Side-chain substitutions in a minibinder against a bacterial RimJ/RimL N-acetyltransferase

A binder at this site must cover a surface of small residues, largely alanine, threonine, glycine and proline, while accommodating the charged side chains among them. The target is a bacterial protein N-acetyltransferase of the RimJ/RimL family, and the binder is a 66-residue helical miniprotein.

Target sequence: MRSARRGDLRPATPAEAPDGARGQCGEAKPAERALAIEAPESNTNEPLQAAVGVRLDTPRLRLRPHSVEDFEALATLWADPAVTRFIGGRPATREESWGRLLRYAGLWRLLGFGYWAVEDRETGAYLGDVGFADFHRPLDPAPPALPEMGWVLSPAVHGKGLATEAAAAALAWLGRDCFCMIDPAHAGSLRVAAKLGFVQVGVPRYRDGVTTLLIRRH

Starting binder sequence: MPSDEELRAFLERELADDDDDDESSIFGILRRGEPRSEEERRRLEMLEAAFEQYGLGSPADVFVAQ

A model of the two together, with the target as the first chain:
Amino acid sequence: MRSARRGDLRPATPAEAPDGARGQCGEAKPAERALAIEAPESNTNEPLQAAVGVRLDTPRLRLRPHSVEDFEALATLWADPAVTRFIGGRPATREESWGRLLRYAGLWRLLGFGYWAVEDRETGAYLGDVGFADFHRPLDPAPPALPEMGWVLSPAVHGKGLATEAAAAALAWLGRDCFCMIDPAHAGSLRVAAKLGFVQVGVPRYRDGVTTLLIRRH
Amino acid sequence: MPSDEELRAFLERELADDDDDDESSIFGILRRGEPRSEEERRRLEMLEAAFEQYGLGSPADVFVAQ
């Protein structure tokens, strides 16, 4: 029996990419077109149904999946030096922000948790992002094997407790332990972490410096 | 049950960052686990109502982690 699981059978490649599709050269050739083979990721009956993240509401906010329409607002946010002063140290380029958008959405499909776009419920305005990830951070010592939480909102809405409100909804959804890492000089984020029950457990090495590592036990 | 407008105003007052009176804040009340006055009880009840109305579970489970 030649049980070749058959590597050769499957058309090794779909080499016919550019044929009659010439006309729709798609000024809109986002990556989705290439791989949307129809894996409705939640069709596995995953209890998480988290392939794209669920919508969460709070009195002032809506946490929702990202879409490509968020790109310009996200790119504007991450180009702001006030946002990146403690995260990366320099403004992000548009290319980097496009990658961030795709990464935020892709986490859901691959990990079962991810990031939400944070939206003002009254105006519909994009305010920033909150969520959970595994970014394979090069921390020394290594971080705990838990989701990493992050939050970034527009400086225009700071001081109103909105980061705390968004993060509270995300934590209620997560329902398990997580960690975050925050630049020791970022007093605002450290206050938000303290309000959410994070406790500092170390200051590991990270790249060329150190970071504050905090754990929240559910 | 409080209206959405009442809950929005409440959360803006209670969750804003700039008050250093940690013991009297909603977070201090939650850490103690019991209110010391009728005002504190009412504030805690309002927070619990917001969480229940929006399906967010218990505020203590969210803000008072181990």
């Amino acid at each position: 029996m030649r049980s070749a699981r058959r590597g050769d059978l499957r058309p090794a490649t779909p080499a016919e990419a550019p044929d009659g599709a010439r006309g729709q050269c798609g000024e809109a050739k986002p990556a989705e077109r290439a791989l949307a083979i129809e894996a409705p990721e939640s069709n596995t009956n995953e209890p998480l149904q988290a392939a794209v993240g669920v919508r969460l509401d709070t009195p002032r906010l809506r946490l929702r999946p990202h879409s490509v329409e968020d790109f310009e607002a996200l790119a504007t946010l991450w180009a702001d030096p006030a946002v990146t002063r403690f995260i990366g140290g320099r403004p992000a380029t548009r290319e980097e922000s496009w990658g961030r958008l795709l990464r935020y959405a892709g986490l859901w499909r691959l990990l079962g948790f991810g990031y939400w776009a944070v939206e003002d419920r009254e105006t519909g305005a994009y305010l920033g992002d909150v969520g959970f990830a595994d970014f394979h951070r090069p921390l020394d010592p290594a971080p705990p094997a838990l989701p990493e939480m992050g939050w970034v909102l527009s400086p225009a809405v700071h001081g109103k407790g909105l980061a705390t409100e968004a993060a509270a909804a995300a934590l209620a959804w997560l329902g398990r332990d997580c960690f975050c890492m925050i630049d020791p000089a970022h007093a605002g984020s450290l206050r938000v972490a303290a309000k959410l029950g994070f406790v500092q457990v170390g200051v590991p090495r990270y790249r060329d410096g150190v970071t504050t590592l905090l754990i929240r036990r559910h | 049950m409080p209206s959405d407008e009442e809950l929005r105003a409440f959360l803006e007052r209670e969750l804003a960052d700039d008050d250093d009176d940690d013991e009297s804040s909603i977070f201090g009340i939650l850490r103690r686990g019991e209110p010391r006055s009728e005002e504190e009880r009412r504030r805690l009840e309002m927070l619990e109502a917001a969480f229940e109305q929006y399906g967010l579970g218990s505020p203590a489970d969210v803000f008072v982690a181990q």

All structures and outcomes here are computed rather than measured, so each statement about binding is a prediction drawn from a model of the interface. Each step modifies the working design, the best so far, and is compared with it. Substitutions are always in the binder, and target residues are identified as such.

Step 1. With D17A/Q66R, predicted affinity rises, and the pair enters the working design. Loop residue Asp17 forms a salt bridge with target Lys195, whereas Ala17 holds that lysine through a backbone hydrogen bond. At the C-terminus, Gln66 makes a backbone-to-backbone hydrogen bond with target Arg217, while Arg66 lies against target His218. Binder Glu12 also gains contact with target Lys160, and Ala65 loses target Arg216. Neither substitution can be credited separately.

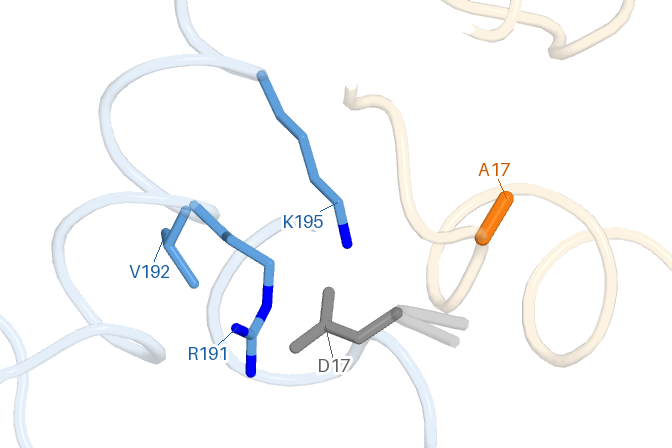
D17A near target Arg191, Val192 and Lys195, with the old side chain in gray, the new one in orange and target residues in blue. Throughout, dashed lines are the polar contacts of just the one model drawn; the description keeps to bonds found in a majority of the models.

Step 2. L11A ranks about the same and is not kept. In helix 1, alanine retains the leucine's contact with target Pro59 and adds a backbone hydrogen bond to target Arg60. Other contacts shift, with binder Glu12 moving from target Lys160 to Arg60. The full bulk of leucine appears dispensable here.

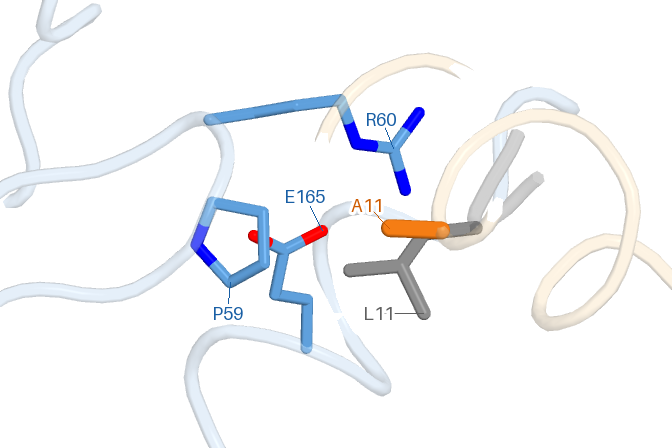
L11A beside target Pro59, Arg60 and Glu165.

Step 3. E12P ranks far worse and is discarded. Glu12, in helix 1, rests against target Lys160, but the variant cannot be placed reliably on the target, so its contacts are unknown. Proline lacks the amide hydrogen needed for helical hydrogen bonding, making a disrupted helix a plausible cause.

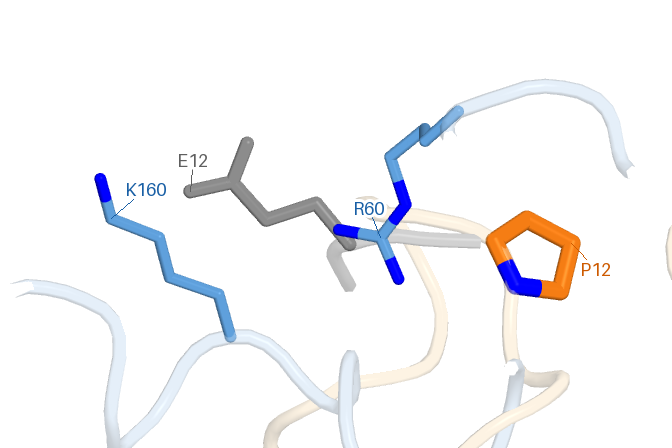
E12P, with the variant laid onto the earlier design's pose, near target Arg60 and Lys160.

Step 4. R8Q/F27L is predicted to diminish binding, and neither substitution is retained. In helix 1, Gln8 stays against target Pro59 and Arg60 and hydrogen-bonds to the proline's backbone, but gives up the arginine's salt bridge with target Glu122. In helix 2, Leu27 keeps the phenylalanine's contact with target Lys195 but not Thr164. A new salt bridge from binder Asp18 to target Arg191 does not compensate, and either substitution could be responsible.

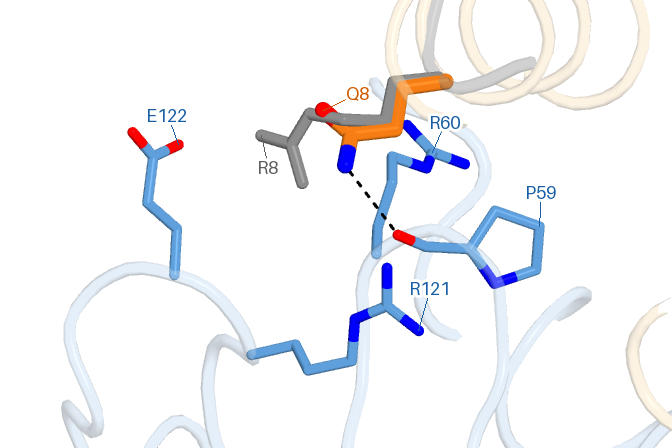
R8Q with target Pro59, Arg60, Arg121 and Glu122.

Step 5. Predicted affinity holds steady with D4E, so Asp4 stays. This helix 1 aspartate only grazes target Arg121 in the working design, and the longer glutamate reaches it to form a salt bridge. The pairing may earn little because water already solvates both charges well.

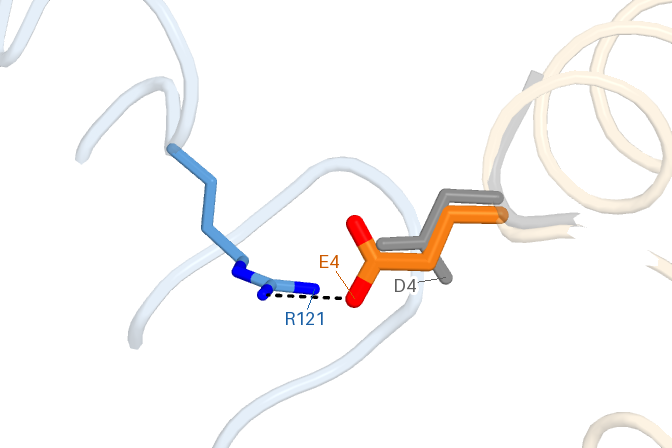
D4E next to target Arg121.

Step 6. R8W leaves the ranking essentially unchanged and is not adopted. Tryptophan lies against target Arg60 and Glu122, without the arginine's salt bridge or its contact with target Pro59. Elsewhere, binder Phe51 gains target Ala168, while Phe27 and Val62 lose target Thr164 and Ala172, respectively. The broad ring may make up for the lost charge pair, which is evidently not essential.

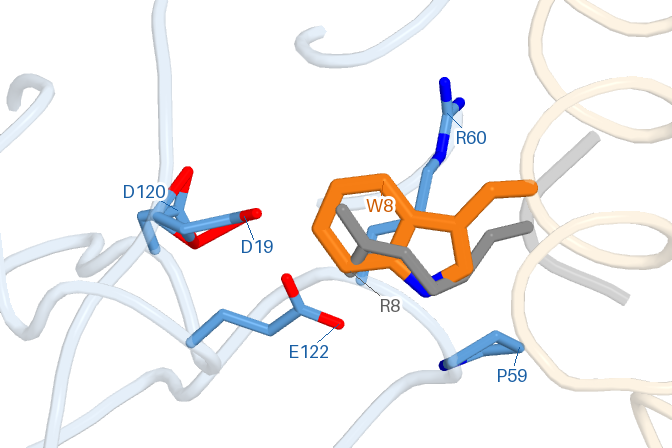
R8W near target Pro59, Arg60, Asp120 and Glu122.

Step 7. L56M is predicted to boost binding and joins the working design. Leu56, in a loop, touches target Ala169, whereas methionine also reaches target Thr58 and Ala168. Its flexible, unbranched chain probably fits these small residues more closely. Binder Asp18 also gains a salt bridge with target Arg191, which may contribute, although Phe27, Tyr54 and Val62 each lose some packing.

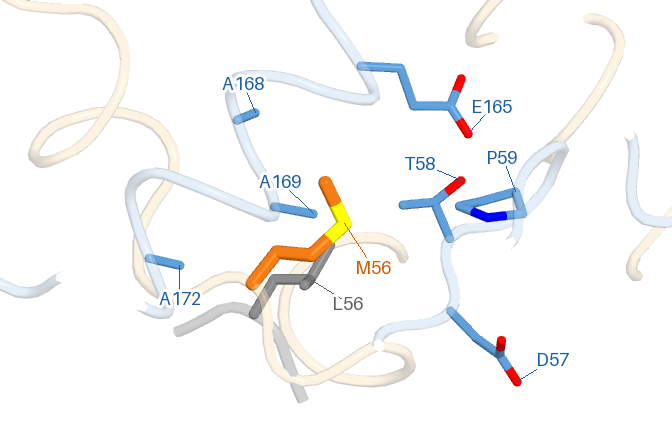
L56M among target residues including Thr58, Ala168, Ala169 and Ala172.

Step 8. R13K makes no appreciable difference to predicted affinity, and Arg13 remains. Neither side chain at this helix 1 position has a lasting contact with the target, and the exchange preserves the positive charge.

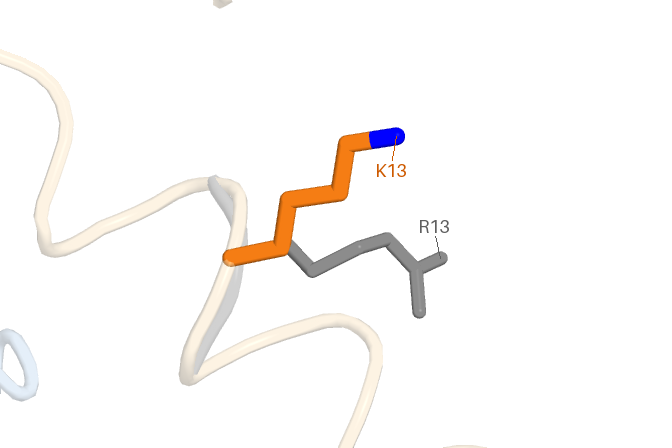
R13K, with no target residue close enough to be drawn.

Step 9. A65P ranks level with the working design and is set aside. In the C-terminal loop, proline keeps the alanine's contact with target Gly197 and adds target Arg216, while binder Arg8 loses packing against target Glu122. This loop seems to accommodate a ring that helix 1 does not at position 12.

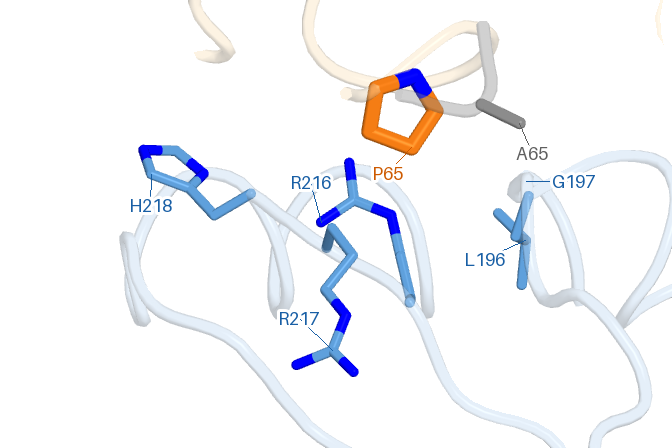
A65P near target Gly197, Arg216 and His218, with the old binder laid onto the new pose.

Step 10. Predicted affinity falls sharply with F27Q, which is rejected. The Phe27 ring lies against target Lys195, whereas glutamine scarcely reaches it. A polar amide is probably a poor partner for the lysine's hydrocarbon stem, and the ring may also support the binder's own fold. The milder loss in step 4, which includes nonpolar leucine here, fits this reading without proving it.

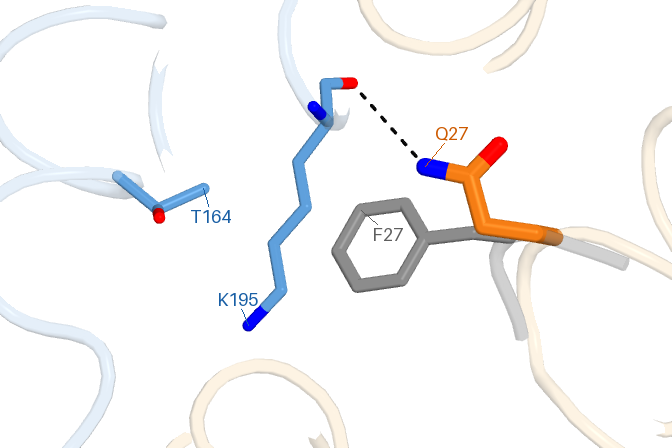
F27Q beside target Thr164 and Lys195.

Step 11. F63N ranks far worse, so Phe63 is kept. From helix 4, phenylalanine spans target Thr164, Ala168 and Leu196, while asparagine only brushes the target stretch from Ala194 to Gly197. Binder Val62 picks up target Leu196, but a small polar residue at 63 apparently leaves this largely nonpolar patch poorly covered.

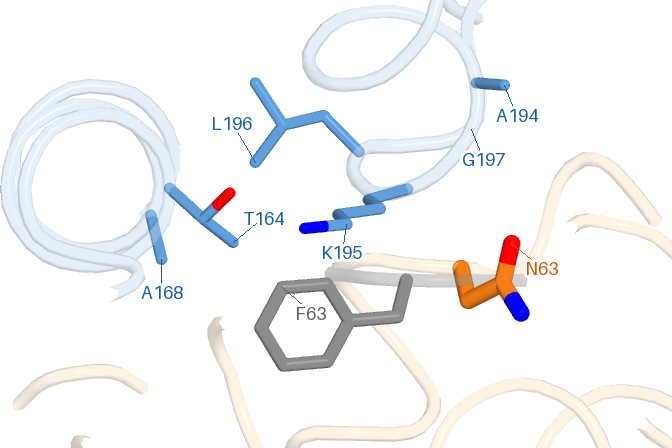
F63N with target Thr164, Ala168 and Ala194 through Gly197.

Step 12. Y54L is predicted to diminish binding greatly and is dropped. Tyr54, in helix 3, lies along target Asp57, Thr58 and Pro59 and hydrogen-bonds to target Arg121. Leucine retains only the threonine and proline contacts. Tyrosine probably suits this mixed surface by combining a flat ring with a hydroxyl, though the substitution removes both and cannot separate their roles.

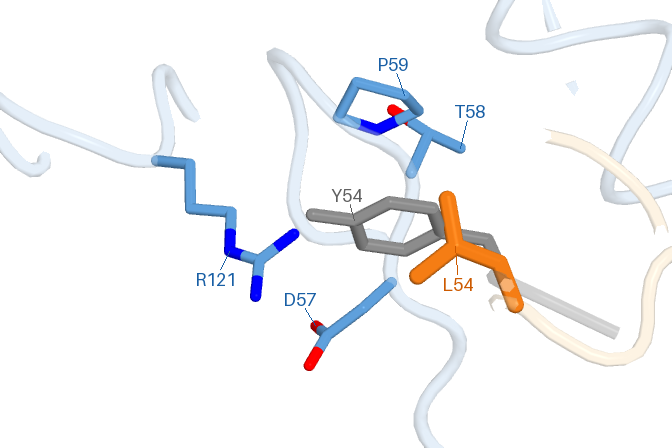
Y54L near target Asp57, Thr58, Pro59 and Arg121.

Step 13. With L7F/A65P, predicted affinity is about the same, and the working design stands. Phe7 in helix 1 reaches target Pro59, where Leu7 has no consistent contact at this stage. Pro65 adds target Arg216 and His218 to the alanine's contact with target Gly197, and binder Arg66 forms a backbone hydrogen bond with target Arg217. The contacts do not explain why these gains bring no benefit.

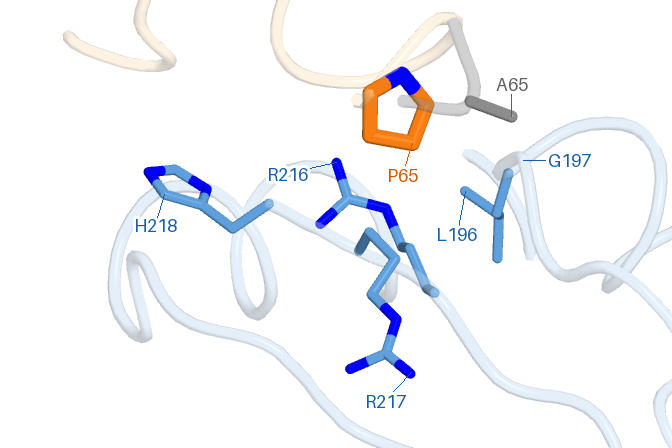
A65P beside target Gly197, Arg216, Arg217 and His218, with the old binder laid onto the new pose.

Step 14. G57W causes a large fall in predicted affinity and is not carried forward. The binder's loop glycine makes only glancing contact with target Ala172, whereas tryptophan covers target Ala168 and Ala172. Binder Leu11 and Phe51 gain contacts, but Met56 loses target Ala168 and Arg8 loses packing against target Glu122. The indole may crowd out methionine, or the loop may need a backbone conformation that favors glycine.

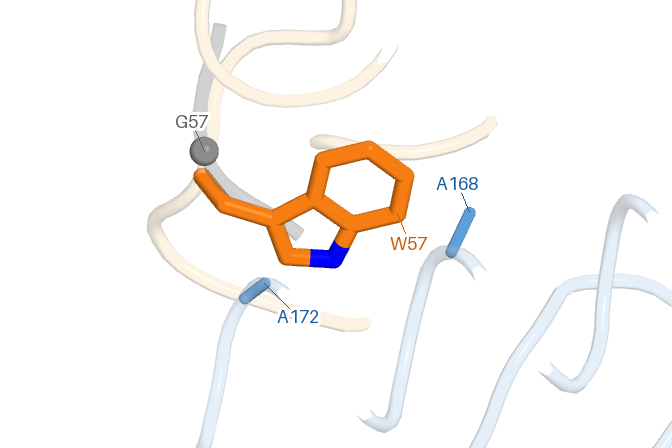
G57W beside target Ala168 and Ala172.

Step 15. L11A, now in the presence of Met56, again ranks about the same and is left out. Alanine touches target Arg60 as well as the leucine's partner, target Pro59. Binder Phe27 and Tyr54 recover some packing, while Leu15 loses target Gly161. Small rearrangements seem to absorb the loss of bulk.

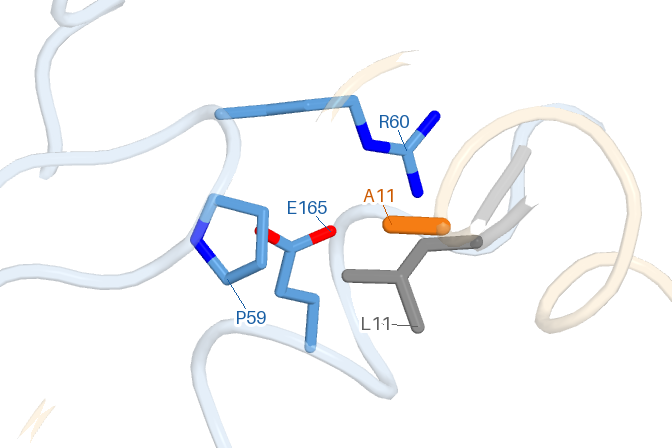
L11A with target Pro59, Arg60 and Glu165.

Step 16. L11H has little effect on predicted binding, so Leu11 remains. Histidine preserves the contact with target Pro59 and extends to target Glu165. Binder Phe27 regains target Thr164, and Glu12 loses target Lys160. Together with the alanine results, this suggests a position tolerant of both size and polarity changes.

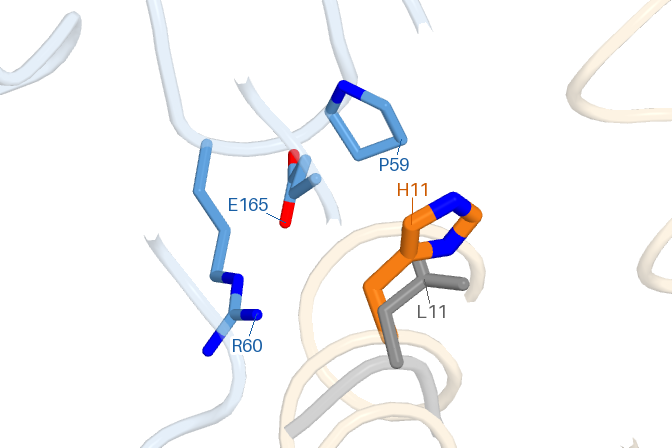
L11H near target Pro59, Arg60 and Glu165.

Step 17. D20V ranks better and is taken into the working design. Loop residue Asp20 hardly meets target Ala194, whereas valine settles against target Ala194 and Lys195. Binder Tyr54 also regains packing against target Arg121. A compact nonpolar group probably suits the alanine methyl and lysine stem better than a strongly hydrated carboxylate does, despite the positive charge nearby.

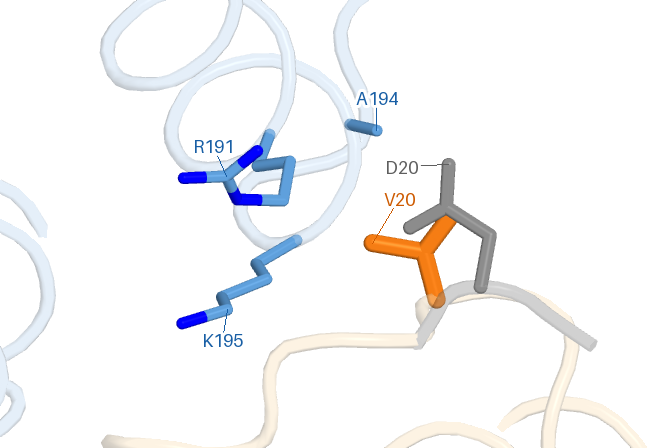
D20V beside target Arg191, Ala194 and Lys195.

Step 18. Predicted affinity falls with F63V, which is not retained. Valine makes a backbone-to-backbone hydrogen bond with target Gly197 but loses the ring's contacts with target Thr164, Ala168 and Leu196. Binder Leu15 also loses target Thr164, and Arg66 loses target Arg217 and His218. Nonpolar character alone thus appears insufficient without the reach of phenylalanine.

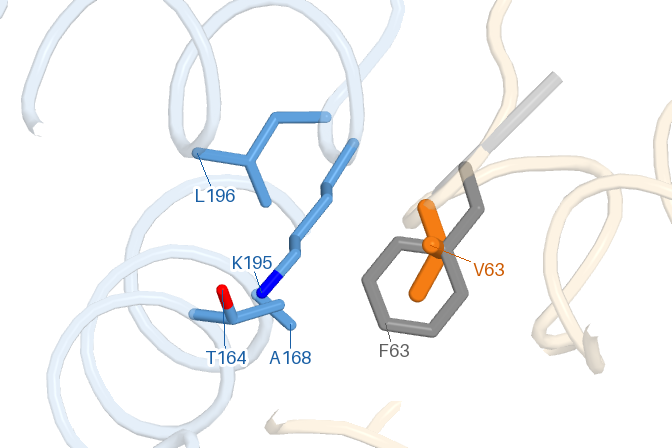
F63V with target Thr164, Ala168, Lys195 and Leu196.

The best design overall comes from step 17 and carries D17A/D20V/L56M/Q66R. It ranks far better than the starting design, and its interface is predicted with confidence.

Final binder sequence: MPSDEELRAFLERELAADDVDDESSIFGILRRGEPRSEEERRRLEMLEAAFEQYGMGSPADVFVAR

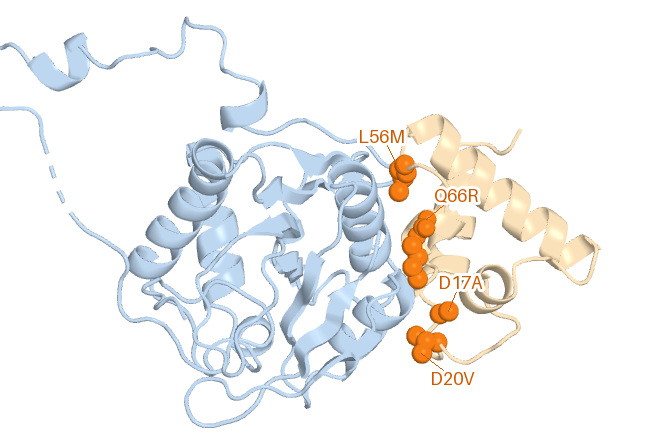
The whole final complex, with the target in pale blue, the binder in pale orange and the side chains that differ from the start as orange spheres.

Against this target, the predictions favor an interface carried by aromatic side chains: Phe27 against target Lys195, Phe63 across target Thr164, Ala168 and Leu196, and Tyr54 along target Asp57 to Pro59 with a hydrogen bond to target Arg121. Around these, they favor nonpolar loop residues that fit the surface, namely flexible Met56 over target Thr58, Ala168 and Ala169, and compact Val20 against target Ala194 and Lys195. Ala17 and Arg66 are supported only as a pair. Binder positions 4, 7, 11, 13 and 65 tolerate the substitutions tried, as position 8 does tryptophan, but added contacts there bring no clear predicted gain.

The predictions argue against smaller or more polar replacements for the aromatic residues, proline at position 12 within helix 1, and the bulk of tryptophan in place of binder Gly57.